# Refining a minibinder against DNA polymerase III subunit chi

The surface that the binder covered on DNA polymerase III subunit chi comprised a helix presenting an aspartate and a tryptophan, a loop carrying a phenylalanine, and a second helical patch bearing serine, methionine and glutamine. The 85-residue minibinder laid its second and third helices across this site.

Target sequence: MSQALALPTEVAFHFNAADKLQYAVRLLRKAYAKGARLHVLADAGLSGHLDAELWQSIPGDFVPHCLDMAAPSMLAQSPIVIGPSVLDVDPAVPILVNLDGQLPDPGRIGRYQRVIEVVSTGIQDRELARSRWRWYQSSGIVPVRHDVAAALSSGRRG

Starting binder sequence: MVEFSEEAEEAFLRLEEKLREEGLDDLADFVRRTRDFLKEFYKAVAEQGGEMSEEEIEEWADNLNKALAFFIKLVKARKAEEAAQ

In silico complex, binder last:
């Protein structure tokens, strides 16, 4: 007996992120403030940097989170789980933020209702993102674009 | 002048060691990071000449409360997990 692959209902590409790490930090702070529960797909190096940045919070910015190798009780209680293997993490959460250039596992991406694909300004990252965009389209999903570089008054991240 | 005392730091270190002895490494890591967070807070106060606005104090207190609330949830979840075995 085969199972049909489920797909997310919403996919958004947040492109022109000049500093992917800092953009991810801002995105996670905003999502947590709104009560979201989510996973962040990132390789081990970026996961470690993101973890460190969330702990180096400036006043008003503490964000509860853990890495994907944490104990089951910590995974269950954390609103944000970060790592290269988050698609295998229980319990399921409605939102995936993908910081990796590779397409998330098609057999598991349906666990999420919403996917946010973050794309830097780098040429290779943009080309990988076009591949992911085409895959979503071929699967019947119409992705939405969100240009993060259009923020005019941000002071350039700092 | 507001200062992170040596007694408070030693208490955090002792708690971290205790949790590691019990095999609760993720909770021990949380305690260590909370200590580091508080040390950065007191360093920031010292760099401002020991003066902080009421709003700044409230923001730091809110962050500490969030961290404590999360730690308590983790402890309760770990105890419930152990009881279910």
């Amino acid at each position: 007996m085969s199972q049909a692959l489920a797909l997310p209902t919403e996919v958004a590409f947040h492109f022109n992120a000049a500093d992917k790490l800092q953009y991810a930090v801002r995105l996670l702070r905003k999502a947590y403030a709104k009560g979201a529960r989510l996973h962040v797909l990132a390789d081990a190096g970026l996961s470690g940097h993101l973890d460190a940045e969330l702990w180096q919070s400036i006043p008003g910015d503490f964000v509860p989170h853990c890495l994907d190798m944490a104990a089951p009780s910590m995974l269950a209680q954390s609103p944000i789980v970060i790592g290269p293997s988050v698609l295998d993490v229980d319990p399921a959460v409605p939102i995936l933020v993908n910081l990796d250039g590779q397409l998330p596992d098609p057999g598991r991406i349906g666990r999420y209702q919403r996917v946010i694909e973050v794309v830097s300004t780098g040429i290779q990252d943009r080309e990988l993102a076009r591949s992911r965009w085409r895959w979503y389209q071929s699967s019947g999903i119409v992705p939405v674009r969100h240009d993060v570089a259009a923020a005019l008054s941000s002071g350039r991240r700092g | 002048m507001v200062e992170f005392s040596e007694e408070a730091e030693e208490a955090f270190l002792r708690l971290e060691e205790k949790l590691r002895e019990e095999g609760l490494d993720d909770l021990a890591d949380f305690v260590r990071r909370t200590r580091d967070f508080l040390k950065e807070f007191y360093k920031a106060v010292a760099e401002q000449g020991g003066e902080m606005s009421e709003e700044e104090i409230e923001e730091w207190a809110d962050n500490l409360n969030k961290a404590l609330a999360f730690f308590i949830k983790l402890v309760k979840a770990r105890k419930a997990e152990e009881a279910a075995q």

All structures and outcomes here were computed, and none was confirmed by experiment. Each mutant was made by swapping binder residues in the reference, the best design up to that point.

## Mutant 1

The first swap, glutamate 81 to leucine, was predicted to hurt binding. Glu81, on helix 3, had only grazed target Pro72 and Ser73. The mutant could not be placed reliably on the target, a result those light contacts did not explain.

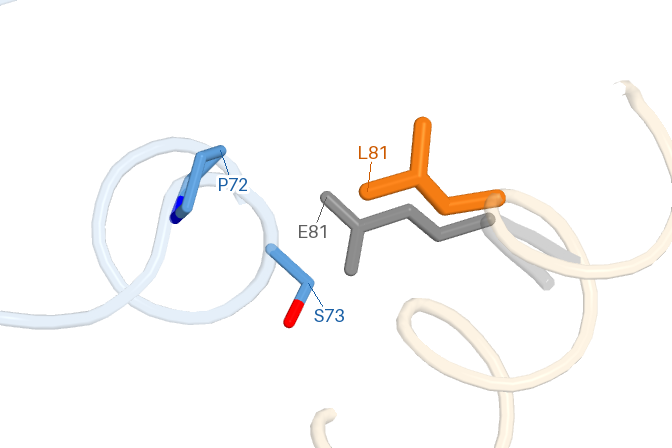
Glutamate 81 to leucine, with the old side chain gray, the new one orange, and target Pro72 and Ser73 blue. Throughout, dashed lines are the polar contacts of just the one model drawn; only those that persist from model to model count as bonds in the text.

## Mutant 2

Changing phenylalanine 37 to leucine made the design bind better in the prediction. On helix 2, Phe37 had brushed target Trp55 and Ser57, whereas Leu37 brushed only the tryptophan. The smaller side chain may have fitted more easily, although no new contact appeared. This mutant became the reference.

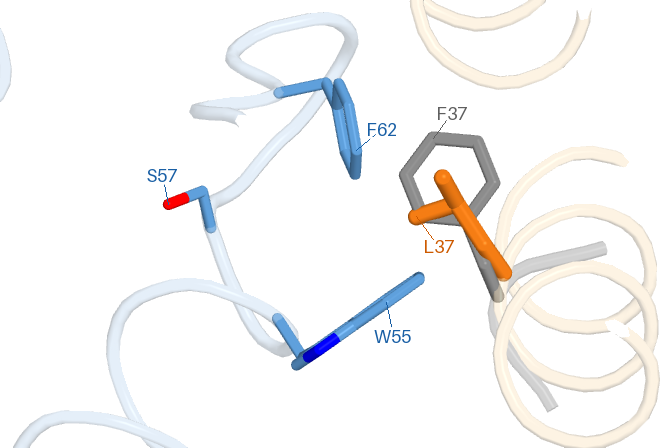
Phenylalanine 37 to leucine, beside target Trp55, Ser57 and Phe62.

## Mutant 3

Leucine 37 to phenylalanine with alanine 67 to leucine appeared highly detrimental to modelled binding. Ala67, on helix 3, had rested against target Phe62, and the mutant had no dependable pose. Leucine may have fitted poorly there, but the previous gain was undone at the same time.

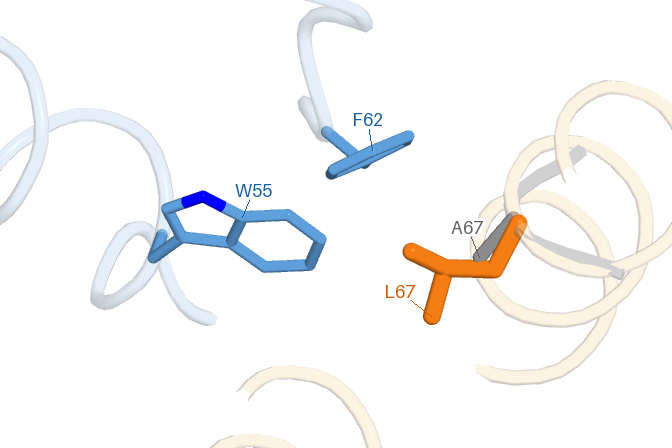
Alanine 67 to leucine, beside target Trp55 and Phe62.

## Mutant 4

Carrying glutamate 59 to lysine, lysine 66 to arginine and alanine 67 to valine, the binder formed a stronger predicted interaction than the reference did. Lys66 had simply packed against target Phe62. Arg66 instead hydrogen-bonded to the target backbone at Gly60 and Phe62 and formed a salt bridge with target Asp61.

The larger, still hydrophobic Val67 reached target Trp55 as well as Phe62, while position 59 stayed at the fringe. Elsewhere, binder Leu37 gained target Ser57 and binder Trp60 lost target Pro59. No single swap could be credited, and all three were carried forward.

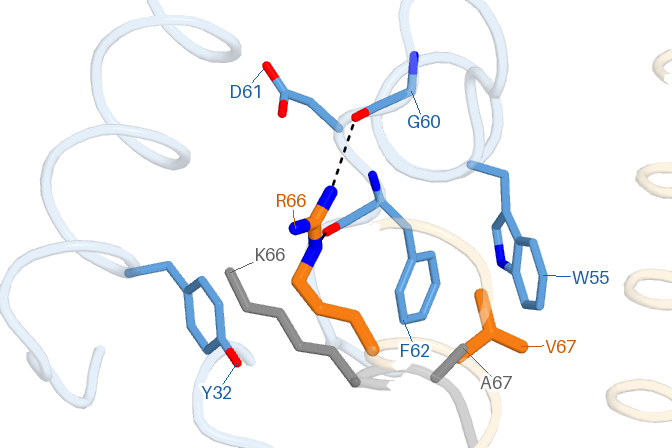
Lysine 66 to arginine and alanine 67 to valine, with target Trp55, Gly60, Asp61 and Phe62.

## Mutant 5

The next swap, asparagine 63 to glutamine, left predicted binding about the same. The longer amide, on helix 3, exchanged a hydrogen bond to the backbone of target Phe62 for backbone bonds at target Trp55 and Gly60. Binder Trp60 regained target Pro59, but binder Leu37 lost target Ser57. Gains and losses may have cancelled, and the reference stood.

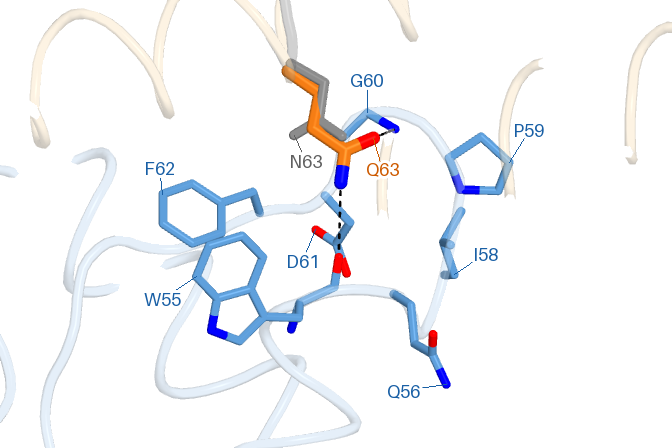
Asparagine 63 to glutamine, with target Trp55, Gly60 and Phe62.

## Mutant 6

Arginine 33 to valine, glutamate 40 to glutamine and arginine 66 to lysine made computed binding far worse, leaving no trustworthy pose. Arg33 had paired with target Asp51 and lain against target Trp55, Arg66 had bonded to the target loop, and Glu40 had only skimmed target Ser57. Valine cannot form a salt bridge, a plausible but unisolated cause.

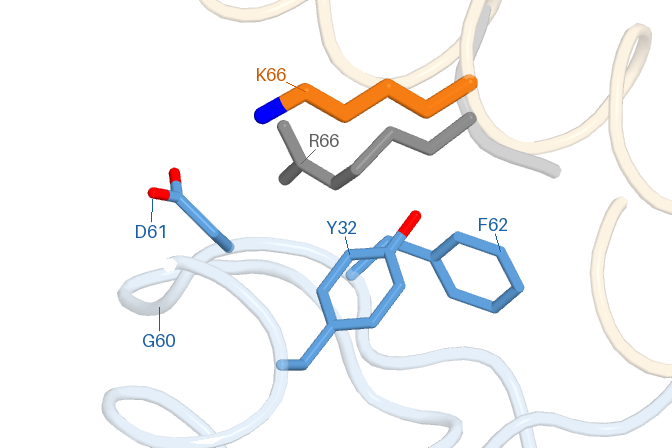
Arginine 66 to lysine, with target Tyr32, Gly60, Asp61 and Phe62.

## Mutant 7

Phenylalanine 30 to tryptophan with leucine 37 to glycine appeared very damaging to predicted binding. Phe30 had packed against target Trp55 and Phe62, and Leu37 against target Ser57. The mutant's placement was uncertain, but the larger ring may have crowded the site, or glycine may have cost packing and loosened helix 2.

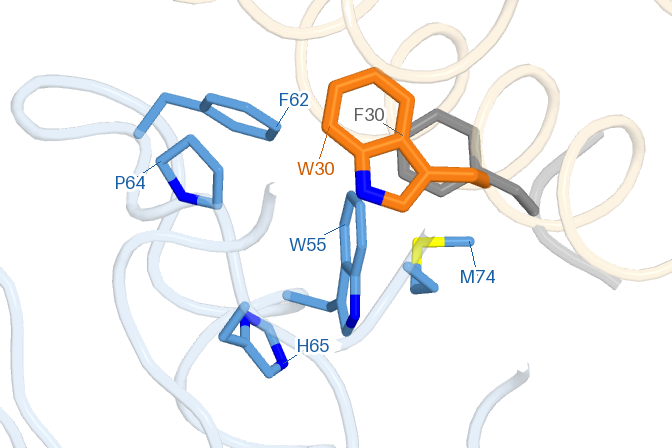
Phenylalanine 30 to tryptophan, with target Trp55, Phe62 and Met74.

## Mutant 8

With asparagine 63 to histidine, arginine 66 to glutamate and valine 67 to isoleucine, the modelled interaction roughly matched that of the reference. Glu66 lost arginine's salt bridge and hydrogen bonds, and Ile67 lost target Trp55. However, His63 bonded to the target backbone at Gly60, Asp61 and Phe62, and binder Lys59 gained a backbone bond to target Gly60. These bonds may have compensated. The reference was retained.

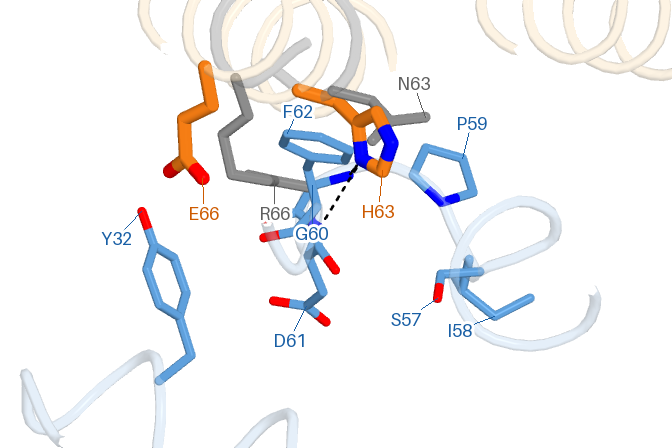
Asparagine 63 to histidine and arginine 66 to glutamate, with target Gly60, Asp61 and Phe62.

## Mutant 9

The next pair, leucine 38 to isoleucine and leucine 64 to glutamine, helped predicted binding. Neither position touched the target consistently, before or after. Binder Asn63 gained a hydrogen bond to the backbone of target Asp61, suggesting an indirect adjustment of helices 2 and 3. Both swaps entered the reference.

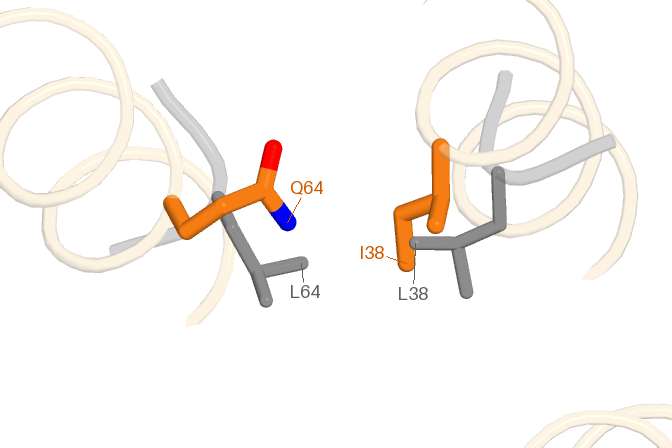
Leucine 38 to isoleucine and leucine 64 to glutamine, with no target residue close enough to draw.

## Mutant 10

Phenylalanine 41 to tyrosine and lysine 73 to asparagine made the design bind far worse in the prediction. Position 41 still lacked a steady contact, and position 73 still grazed target Gln77. Despite some new packing elsewhere, hydrogen bonds from binder Asn63 to target Asp61 and from binder Arg78 to target Ser73 disappeared. These losses offered only a partial explanation.

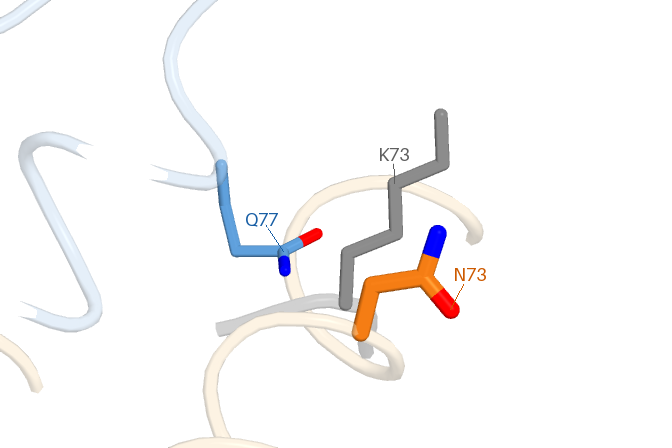
Lysine 73 to asparagine, beside target Gln77.

## Mutant 11

Lysine 59 to glutamate, asparagine 63 to glutamine and valine 67 to asparagine appeared strongly detrimental to computed binding, and no reliable pose emerged. Lys59 had scarcely met the target, and Gln63 had earlier been tolerated alone. Suspicion therefore fell on Asn67, a polar residue where valine had packed against target Phe62.

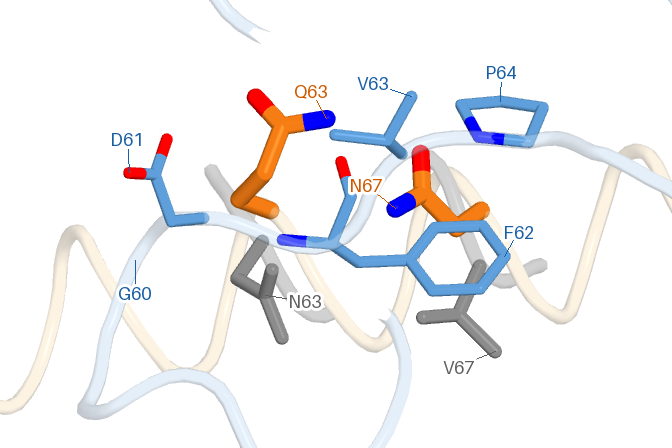
Asparagine 63 to glutamine and valine 67 to asparagine, laid onto the earlier design's pose beside target Gly60, Asp61 and Phe62.

## Mutant 12

Carrying leucine 24 to phenylalanine, valine 31 to glycine and glutamine 48 to lysine, the binder had a stronger predicted interaction than the reference. Position 24 lay in a loop and the others in helix 2, all without lasting target contacts.

Binder Arg66 gained packing against target Tyr32, Phe62 and Pro64 but lost its bond to target Gly60. Binder Phe30 lost target Phe62, and binder Asn63 its bond to target Asp61. The benefit was presumably indirect, and all three swaps were kept.

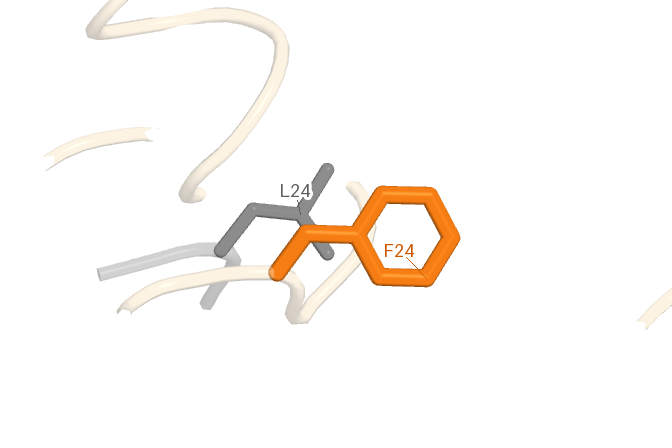
Leucine 24 to phenylalanine, with no target residue near enough to show.

## Mutant 13

The swap of arginine 78 to lysine hurt modelled binding. Arg78, on helix 3, had hydrogen-bonded to target Ser73, which lysine barely reached. Binder Phe70 also lost target His65, although binder Leu27 gained target Met74. Since the charge was preserved, arginine's reach and bonding geometry probably mattered.

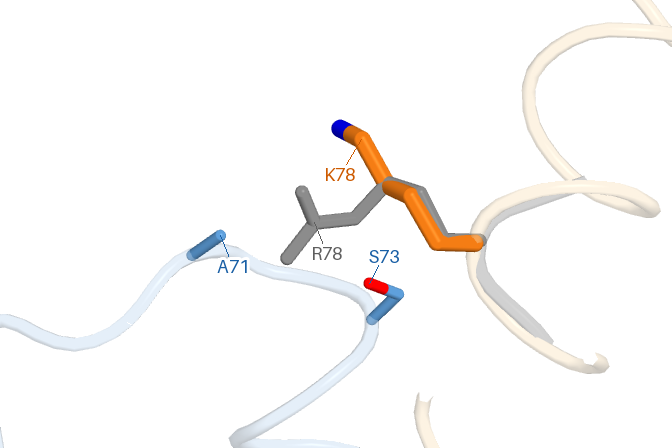
Arginine 78 to lysine, beside target Ala71 and Ser73.

## Mutant 14

Glutamate 56 to tyrosine, phenylalanine 70 to serine and alanine 77 to leucine made predicted binding far worse, with no credible placement. Glu56 had lacked a steady contact and Ala77 had met target Gln77, but Phe70 had spanned target Phe62, Pro64, His65 and Ser78. Replacing that broad ring with a small polar group was the likeliest cause.

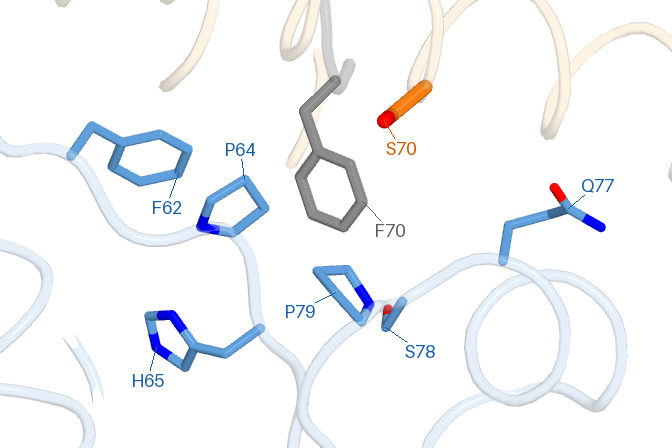
Phenylalanine 70 to serine, with target Phe62, Pro64, His65 and Ser78.

## Mutant 15

Phenylalanine 30 to methionine, threonine 34 to isoleucine and alanine 77 to lysine appeared very harmful to computed binding. All three positions kept their partners, Met30 added target Met74, and Ile34 packed more fully against target Trp55. Yet binder Arg66 lost its hold on target Phe62 and Pro64, so the new side chains may have shifted the binder.

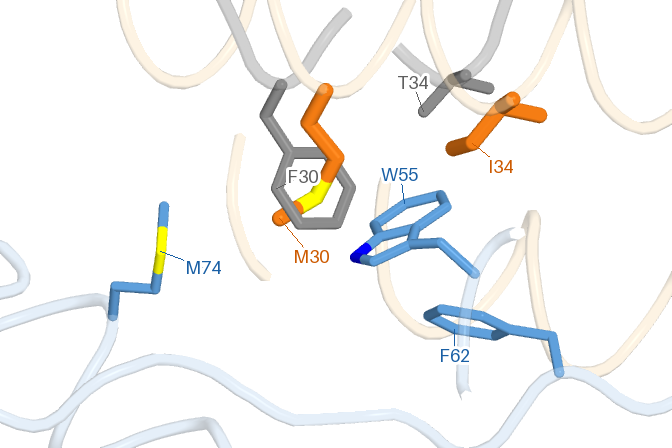
Phenylalanine 30 to methionine and threonine 34 to isoleucine, with target Trp55, Phe62 and Met74.

## Mutant 16

With arginine 33 to lysine and leucine 74 to arginine, the predicted interaction was far weaker than that of the reference, and the pose was unresolved. Lysine may have imitated Arg33 poorly at target Asp51 and Trp55. Alternatively, a charge may have been unwelcome where Leu74 had nestled against target Met74 and Gln77.

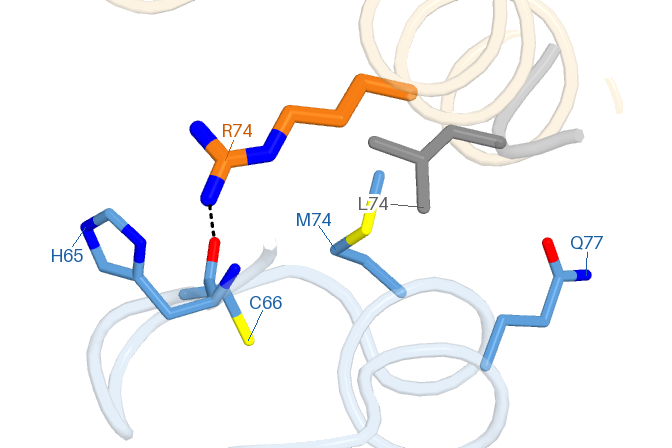
Leucine 74 to arginine, with target His65, Met74 and Gln77.

## What the target favored

The best design was mutant 12, whose predicted binding was far better than that of the starting binder and whose interface was modelled with confidence. It combined the swaps of mutants 2, 4, 9 and 12.

Final binder sequence: MVEFSEEAEEAFLRLEEKLREEGFDDLADFGRRTRDLIKEFYKAVAEKGGEMSEEEIEKWADNQNRVLAFFIKLVKARKAEEAAQ

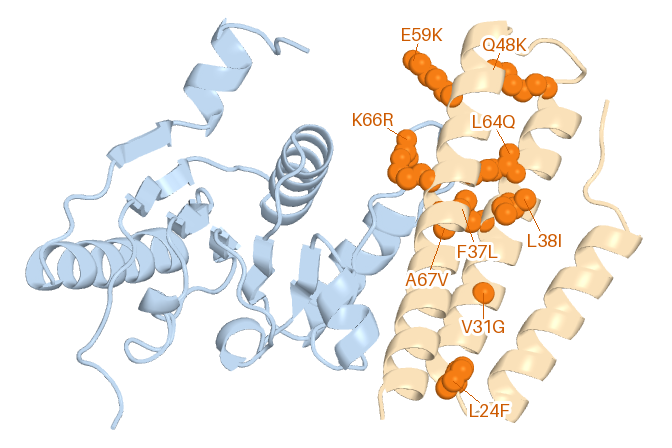
The final complex, with the target pale blue, the binder pale orange and side chains that differ from the start as orange spheres.

The predictions favored hydrophobic cover for target Trp55 and Phe62, supplied by aromatic rings at binder positions 30 and 70 and the smaller Leu37 and Val67. Binder Leu74 and Ala77 extended this packing to target Met74 and Gln77. Polar contacts surrounded it, with binder Arg33 at target Asp51, binder Arg78 at target Ser73, and binder Asn63 and Arg66 on the target loop's backbone. Position 63 also accepted glutamine, or histidine in a combination that dispensed with Arg66.

The predictions disfavored lysine at binder position 78 and leucine at 81. Polar residues at 67, 70, 74 or 77 and replacements of Phe30 or Arg33 also fared badly, although only combined swaps tested them. Positions outside the interface deserved attention too, since some swaps there improved predicted binding without steadily touching the target.